# Designing an antibody Fv against a Pseudomonas immunity protein

The target is an immunity protein from Pseudomonas: MSIVEQIVKNESVEDVLTLFALNKGLPSLDMMFSRYRREVIISGEFLRVYRRLFDEGVLAPGDNIIAAKGPNWKEPKFLSDKRYAV

The starting Fv, with each chain numbered sequentially: VH: QVQLVQSGSELKKPGASVKVSCKASGYKFKYKGIHWVRQAPGQGLEWMGWIRTATGKPTYADDFKGRFVFSLDTSVSTAYLQISSLKAEDTAVYYCARQRGFDFSFDYWGQGTLVTVSS VL: DIVMTQSPLSLPVTPGEPASISCKSSQSLSYSRYYNYFLAWYLQKPGQSPQLLIYWGSNRDSGVPDRFSGSGSGTDFTLKISRVEAEDVGVYYCKQSLNYKAFGQGTKLEIK

Computed backbone of the complex, before any changes:
Amino acid sequence: MSIVEQIVKNESVEDVLTLFALNKGLPSLDMMFSRYRREVIISGEFLRVYRRLFDEGVLAPGDNIIAAKGPNWKEPKFLSDKRYAV
Amino acid sequence: QVQLVQSGSELKKPGASVKVSCKASGYKFKYKGIHWVRQAPGQGLEWMGWIRTATGKPTYADDFKGRFVFSLDTSVSTAYLQISSLKAEDTAVYYCARQRGFDFSFDYWGQGTLVTVSS
Amino acid sequence: DIVMTQSPLSLPVTPGEPASISCKSSQSLSYSRYYNYFLAWYLQKPGQSPQLLIYWGSNRDSGVPDRFSGSGSGTDFTLKISRVEAEDVGVYYCKQSLNYKAFGQGTKLEIK
Repeated sequence: MSIVEQIVKNESVEDVLTLFALNKGLPSLDMMFSRYRREVIISGEFLRVYRRLFDEGVLAPGDNIIAAKGPNWKEPKFLSDKRYAV
Repeated sequence: QVQLVQSGSELKKPGASVKVSCKASGYKFKYKGIHWVRQAPGQGLEWMGWIRTATGKPTYADDFKGRFVFSLDTSVSTAYLQISSLKAEDTAVYYCARQRGFDFSFDYWGQGTLVTVSS
Repeated sequence: DIVMTQSPLSLPVTPGEPASISCKSSQSLSYSRYYNYFLAWYLQKPGQSPQLLIYWGSNRDSGVPDRFSGSGSGTDFTLKISRVEAEDVGVYYCKQSLNYKAFGQGTKLEIK
């Protein structure tokens, strides 16, 4: 099981998007969740959380359909805890 | 209540410059992008490009690289469009529009600024 | 560059009747099984700025009446108005957001 699959399956949608939206556009993020955690896409949770992250200033518009860090961006706890470093 | 309020209409001669302002209110300016859209008389909407309000980095559509300059003053939540070496074909209404970020759509628009270029 | 082609360009309608506007892209905009992330619809009423109607292909923006609906996928997208009202007059634009380069030419909706 890849590190990406483990993160997508185990961490909150908010924390996953806070990290991965900085280098993946909506199609890639959709595909990532559709592959490993499809209910998050079908239920609409993915899009509600993605929208909320922009509304709260965690993410901001970036270049080439990829988000940038917003003014309120903070490193997700799973990354600061190094849960997947090995 | 989100608002984008643009500066008033301009009458210019060919070769002059104009600077259109777009003052934003009702939201955190650096959270959302600002796009510029041109509408020539009787014509459709034409995307000119955008400016990333967090950094001031502009991106221009190919046809608008050169005489068109986007800038910001974040201390007053204002975006600017400057057009140099004005030509008669620059006669148009110029809109600013907010990109809300999550869906690439323009959810709020300024009222438009008519720039008329005639000899 | 992605070209957005609308039809019809002029759409006279009788109040209370349905209306349908087509938008075709020169390239597929399908990048999700479930959502059309890059397609939006705008209305410009006479003498006004454009306003957002539909985002993500089918989602109505806040305050947009439910008589407006968006659908389609790939290269073919449709905006429908189930019962046209007098306040619906204006020019309708589709727009792709994949590279920010293209509005459709517009469809002028008029009461006949």

All structures and outcomes here come from computer prediction, not measurement, and real binding may differ.

## 1. VH Gly33 and VL Tyr31

VH Gly33 grazes target Pro61, and VL Tyr31 rests against target Pro27. Does serine in place of Gly33, with lysine in place of Tyr31, help, hurt or make no difference?

The predicted effect is neutral. Both new residues keep those contacts, suggesting that Pro27 does not require an aromatic partner. The starting design remains the current lead.

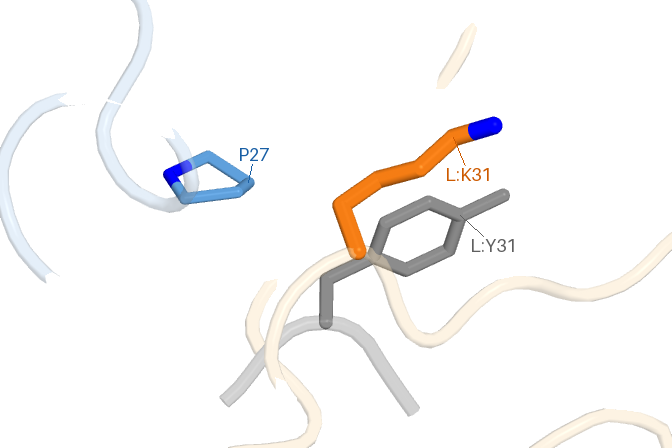
Lysine in place of VL Tyr31 beside target Pro27, with the old side chain gray, the new one orange and target residues blue. Here and below, any dashes link polar atoms that lie close in one sampled model; the discussion ignores those that don't recur across predictions.

## 2. VL Tyr31 and Tyr34

VL Tyr31 meets target Pro27, while VL Tyr34 hydrogen-bonds to target Arg38 and lies against Ile41 and Ile42. With proline in place of Tyr31 and serine in place of Tyr34, does the binder become less sticky?

Yes, it is predicted to be less sticky, and the pair is dropped. Proline still touches Pro27, but serine makes no lasting contact. Losing Tyr34's ring may be the cost, though proline could also distort the loop.

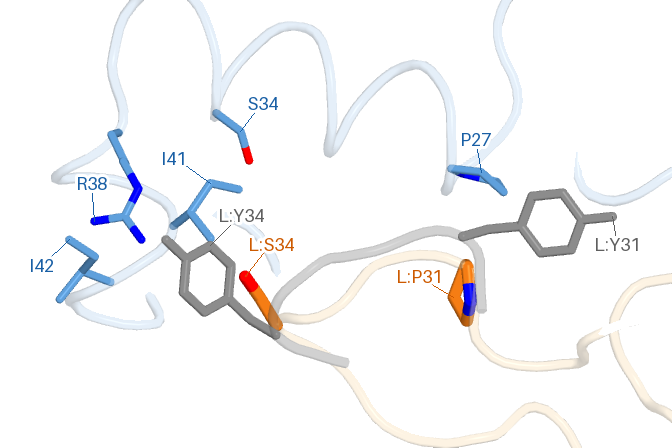
Proline in place of VL Tyr31 and serine in place of VL Tyr34, with target Pro27, Arg38, Ile41 and Ile42.

## 3. VH Lys32

VH Lys32 forms a salt bridge with target Asp55. How would binding shift with tyrosine in place of Lys32?

It is predicted to strengthen, making this design the current lead. Tyrosine only brushes target Asp55 and Pro61, but neighboring VH Tyr31 now settles against Asp55. Better seating of the loop may outweigh the lost salt bridge.

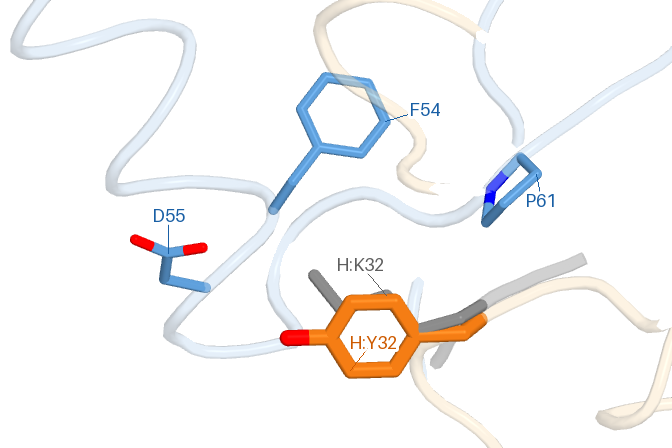
Tyrosine in place of VH Lys32, with target Phe54, Asp55 and Pro61.

## 4. VH Gly101

VH Gly101 lightly touches target Phe54 and Pro61. True or false: the design with threonine in place of Gly101 binds less tightly than the current lead?

True, its predicted binding is far weaker, so glycine stays. Threonine presses against both residues, but VH Tyr31 loses target Asp55, Glu56 and Gly57. A side chain here probably pries part of the interface apart.

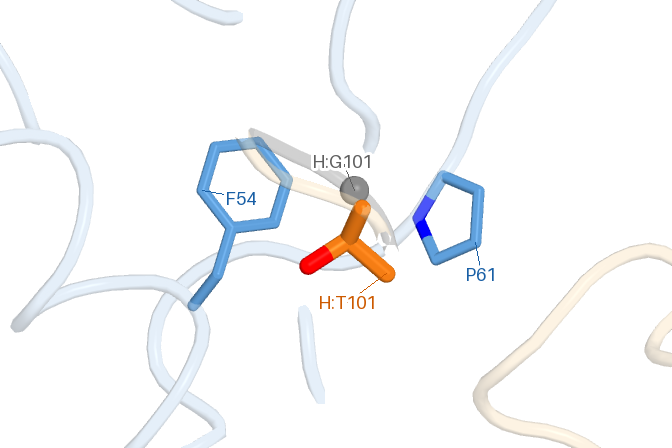
Threonine in place of VH Gly101, with target Phe54 and Pro61.

## 5. VH Tyr32 and VL Leu98

VH Tyr32 skims target Asp55 and Pro61, and VL Leu98 leans on target Ile65. Is arginine in place of Tyr32, with valine in place of Leu98, affinity-enhancing, affinity-reducing or neutral?

The pair is predicted to be strongly affinity-reducing and is discarded. The model cannot place the binder reliably, so contacts offer no explanation, and neither mutation can be singled out.

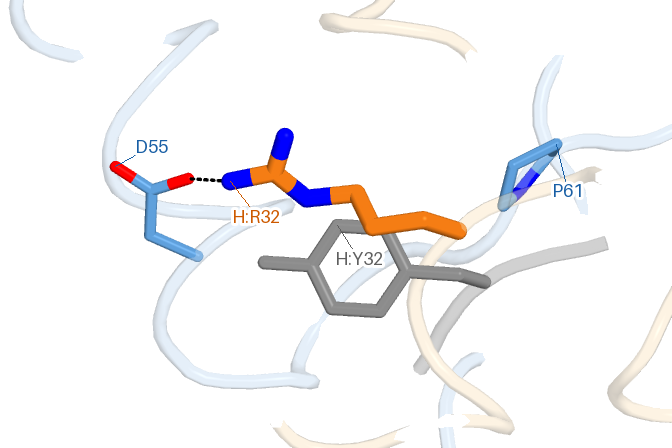
Arginine in place of VH Tyr32, with target Asp55 and Pro61.

## 6. VH Gly101

VH Gly101 sits just within reach of target Phe54 and Pro61. Does methionine in place of Gly101 gain or lose affinity?

It loses a great deal of predicted affinity and is set aside. Methionine contacts both residues plus target Ile65 and Ile66, yet VH Tyr31 again leaves target Asp55, Glu56 and Gly57. As with threonine, added bulk seems to cost more than the new contacts repay.

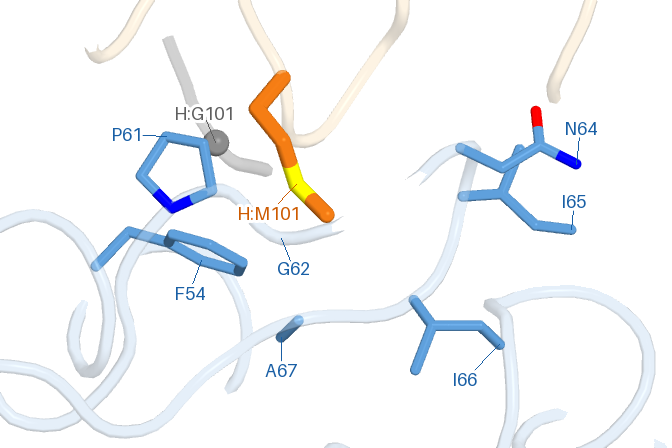
Methionine in place of VH Gly101, with target Phe54, Pro61, Ile65 and Ile66.

## 7. VH Gly101 and VL Phe38

VH Gly101 borders target Phe54 and Pro61, while VL Phe38 nestles against target Pro27 and Ile65. Does aspartate in place of Gly101, with arginine in place of Phe38, help, hurt or change nothing?

It hurts badly in the prediction, so neither is kept. No trustworthy arrangement of the complex emerges. Both mutations put charge against nonpolar surface, and aspartate may also crowd position 101.

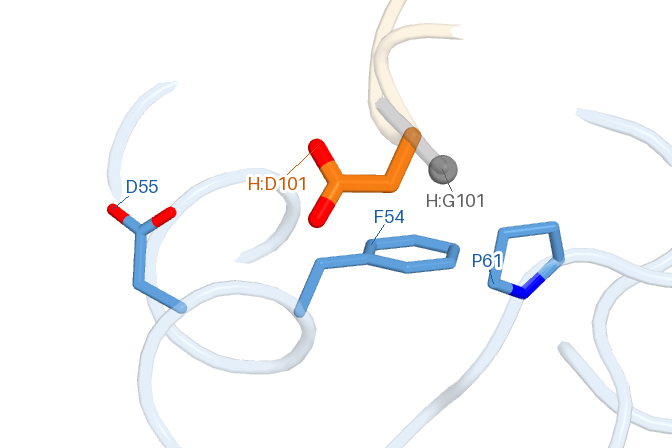
Aspartate in place of VH Gly101, with target Phe54, Asp55 and Pro61.

## 8. VH Gln99 and VL Asn99

VH Gln99 lies against target Pro61, and VL Asn99 has no stable target contact. With glutamate in place of each, does the binder become less sticky?

No, it is predicted to be stickier and becomes the current lead. VH Glu99 keeps Pro61, VL Glu99 makes no firm contact, and VH Phe104 regains a contact with target Leu26. These small changes do not clearly explain the gain or show which mutation matters.

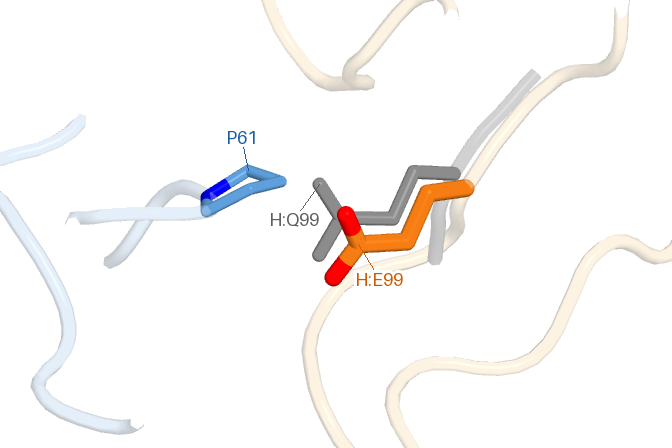
Glutamate in place of VH Gln99, with target Pro61.

## 9. VL Tyr31 and Arg33

VL Tyr31 touches target Pro27, and VL Arg33 sits near the like charge of target Arg38. How would binding shift with lysine in place of Tyr31 and isoleucine in place of Arg33?

It is predicted to barely shift, so the current lead stands. Lysine keeps Pro27, while isoleucine finds no steady partner. Any repulsion between the arginines may have been minor.

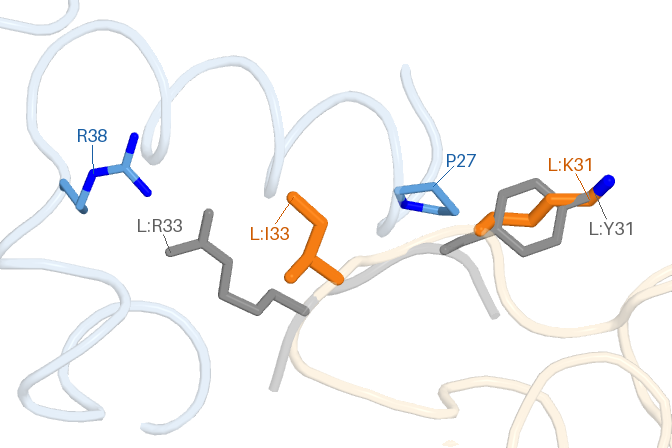
Lysine in place of VL Tyr31 and isoleucine in place of VL Arg33, with target Pro27 and Arg38.

## 10. VH Ser105

VH Ser105, in CDR-H3, makes no lasting target contact. True or false: glycine in place of Ser105 loosens binding?

True, predicted binding is much looser, and serine is retained. Glycine makes no contact either, but the interface rearranges: VH Glu99 loses target Pro61, and VL Tyr35 and Tyr37 lose target Leu47. Serine may support a loop shape that flexible glycine cannot hold.

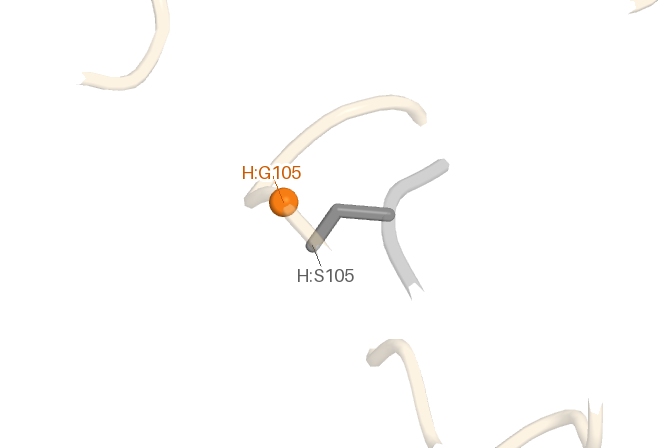
Glycine in place of VH Ser105, with no target residue near enough to draw.

## 11. VH Phe102 and VL Tyr31

VH Phe102 lies along target Tyr50, Arg51 and Phe54, and VL Tyr31 meets target Pro27. Would glutamate in place of Phe102, with isoleucine in place of Tyr31, enhance affinity, reduce it or leave it alone?

Predicted affinity falls sharply, and the pair is rejected. The binder's position becomes uncertain. Since VL position 31 tolerates lysine, the likelier cause is putting a charge where a ring covered a largely aromatic patch, though this is not tested alone.

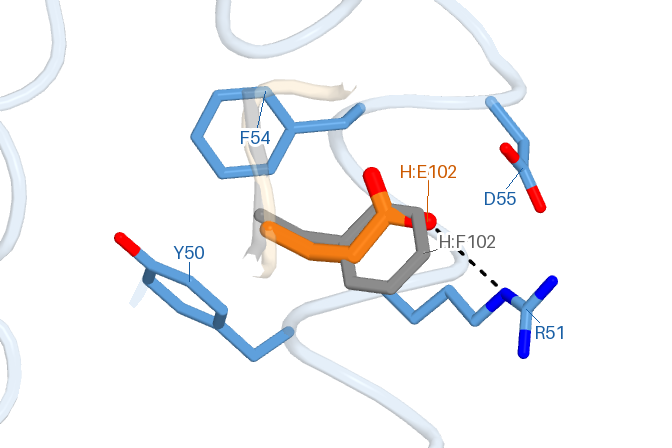
Glutamate in place of VH Phe102, with target Tyr50, Arg51 and Phe54.

## 12. VL Tyr31

VL Tyr31 rests on target Pro27. Does phenylalanine in place of Tyr31 gain or lose affinity?

Neither: predicted affinity is about the same, and tyrosine stays. Phenylalanine keeps the Pro27 contact, so the hydroxyl appears to add little in this arrangement.

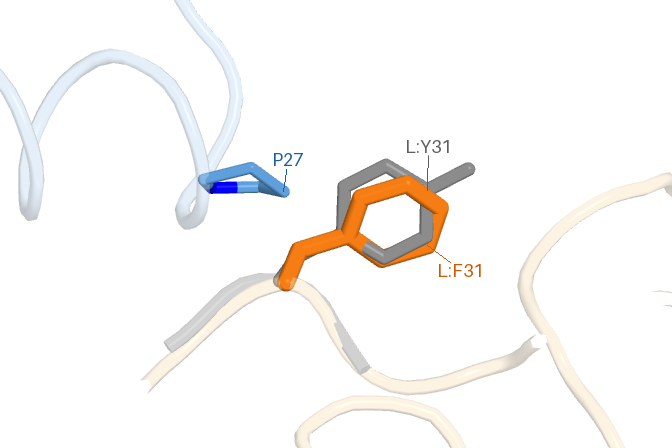
Phenylalanine in place of VL Tyr31, with target Pro27.

## 13. VL Tyr31 and Ser32

VL Tyr31 contacts target Pro27, and VL Ser32 hydrogen-bonds to target Asp30. Does arginine in place of Tyr31, with lysine in place of Ser32, help, hurt or have no effect?

The predicted effect is roughly neutral, leaving the current lead unchanged. Neither new residue holds onto the target, but VL Tyr34 picks up target Pro27, Asp30 and Met31, which may compensate.

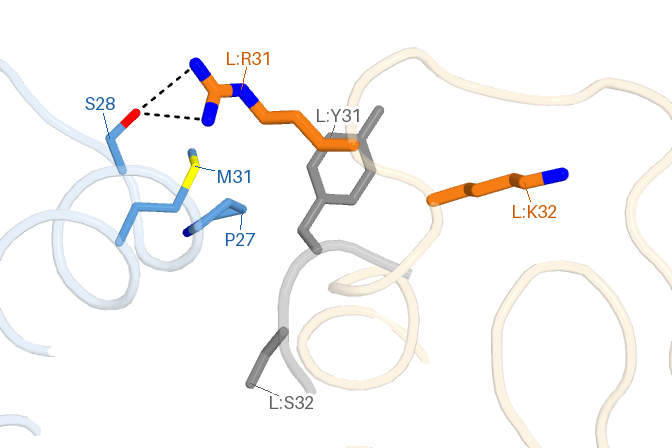
Arginine in place of VL Tyr31 and lysine in place of VL Ser32, with target Pro27, Ser28 and Met31 and the old binder overlaid on the new pose.

## 14. VH Arg100 and VL Tyr37

VH Arg100 sits near the like charge of target Arg51. VL Tyr37 contacts target Leu26, Asp30 and Leu47, hydrogen-bonding to Asp30. With asparagine in place of Arg100 and valine in place of Tyr37, does the binder become less sticky?

No, it is predicted to be stickier and takes over as the current lead. Neither new residue touches the target steadily, and VL Ser32 loses its bond to Asp30. However, VL Tyr31 gains target Ile65 and a hydrogen bond to target Ser28, while VH Lys30 reaches target Pro71. Less repulsion, room to reseat the VL loop, or both could be responsible.

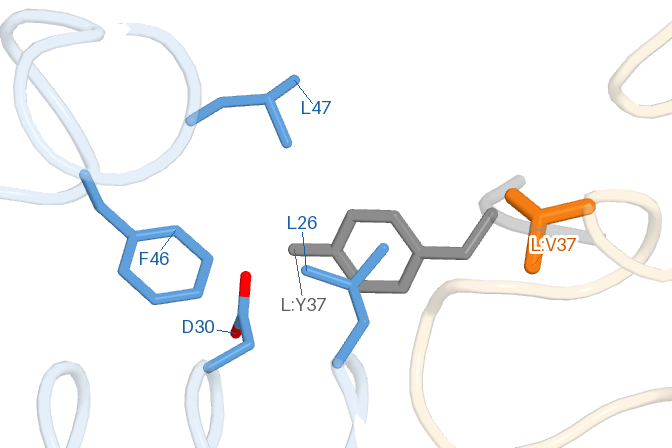
Valine in place of VL Tyr37, with target Leu26, Asp30, Phe46 and Leu47.

## 15. VL Glu99

VL Glu99 just grazes target Asn64. How would binding shift with tyrosine in place of Glu99?

It is predicted to stay about level, so glutamate remains. Tyrosine makes fuller contact with Asn64, but covering this polar loop residue apparently adds little.

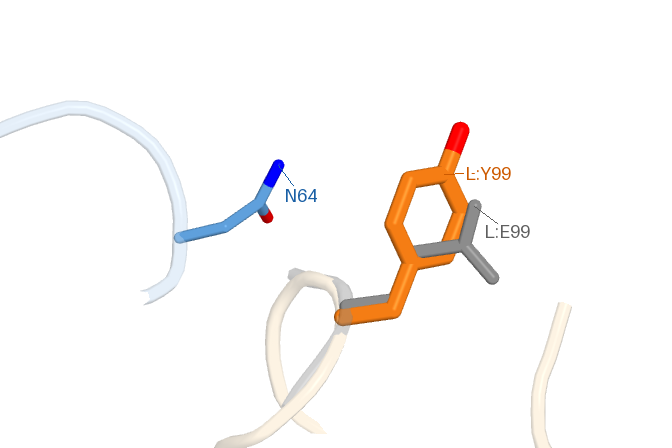
Tyrosine in place of VL Glu99, with target Asn64.

## What does this target want from a binder?

Design 14 is the best overall, with a confidently modelled interface and far stronger predicted binding than the start. It carries VH Tyr32, Glu99 and Asn100, and VL Val37 and Glu99.

Its sequence is: VH: QVQLVQSGSELKKPGASVKVSCKASGYKFKYYGIHWVRQAPGQGLEWMGWIRTATGKPTYADDFKGRFVFSLDTSVSTAYLQISSLKAEDTAVYYCARENGFDFSFDYWGQGTLVTVSS VL: DIVMTQSPLSLPVTPGEPASISCKSSQSLSYSRYYNVFLAWYLQKPGQSPQLLIYWGSNRDSGVPDRFSGSGSGTDFTLKISRVEAEDVGVYYCKQSLEYKAFGQGTKLEIK

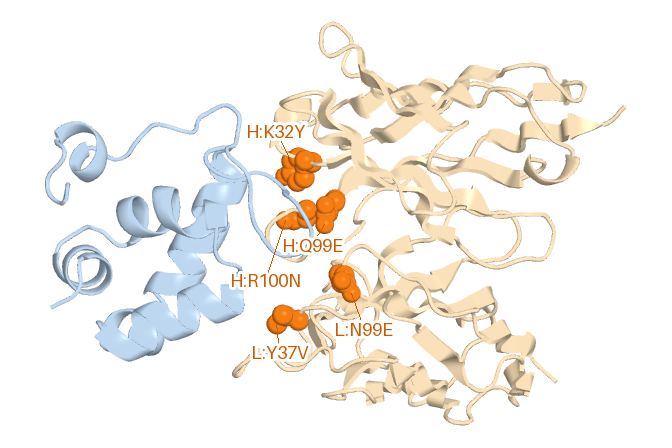
The final complex, with the target pale blue, the binder pale orange and side chains that differ from the start as orange spheres.

The predictions favor aromatic and nonpolar side chains at the core. VH Phe102 covers the target's helical Leu47, Tyr50, Arg51 and Phe54. VH Phe104, VL Phe38 and VL Leu98 gather around target Ile65. VH Trp50 meets target Pro61, VL Trp56 meets target Leu26 and Leu47, and VH Tyr31 spans target Asp55 to Gly57 and Pro71.

Around this core, they favor complementary polar groups. VH Arg52 and Lys57 pair with target Asp63, while VL Arg33 and Tyr34 engage target Asp30. VL position 31 accepts several side chains, at least before design 14.

The predictions argue for keeping VH Gly101 and Ser105 and, less certainly, against charges at the nonpolar core or a small residue in place of VL Tyr34. Extra contacts at one position do not appear to pay when they unseat the surrounding loops.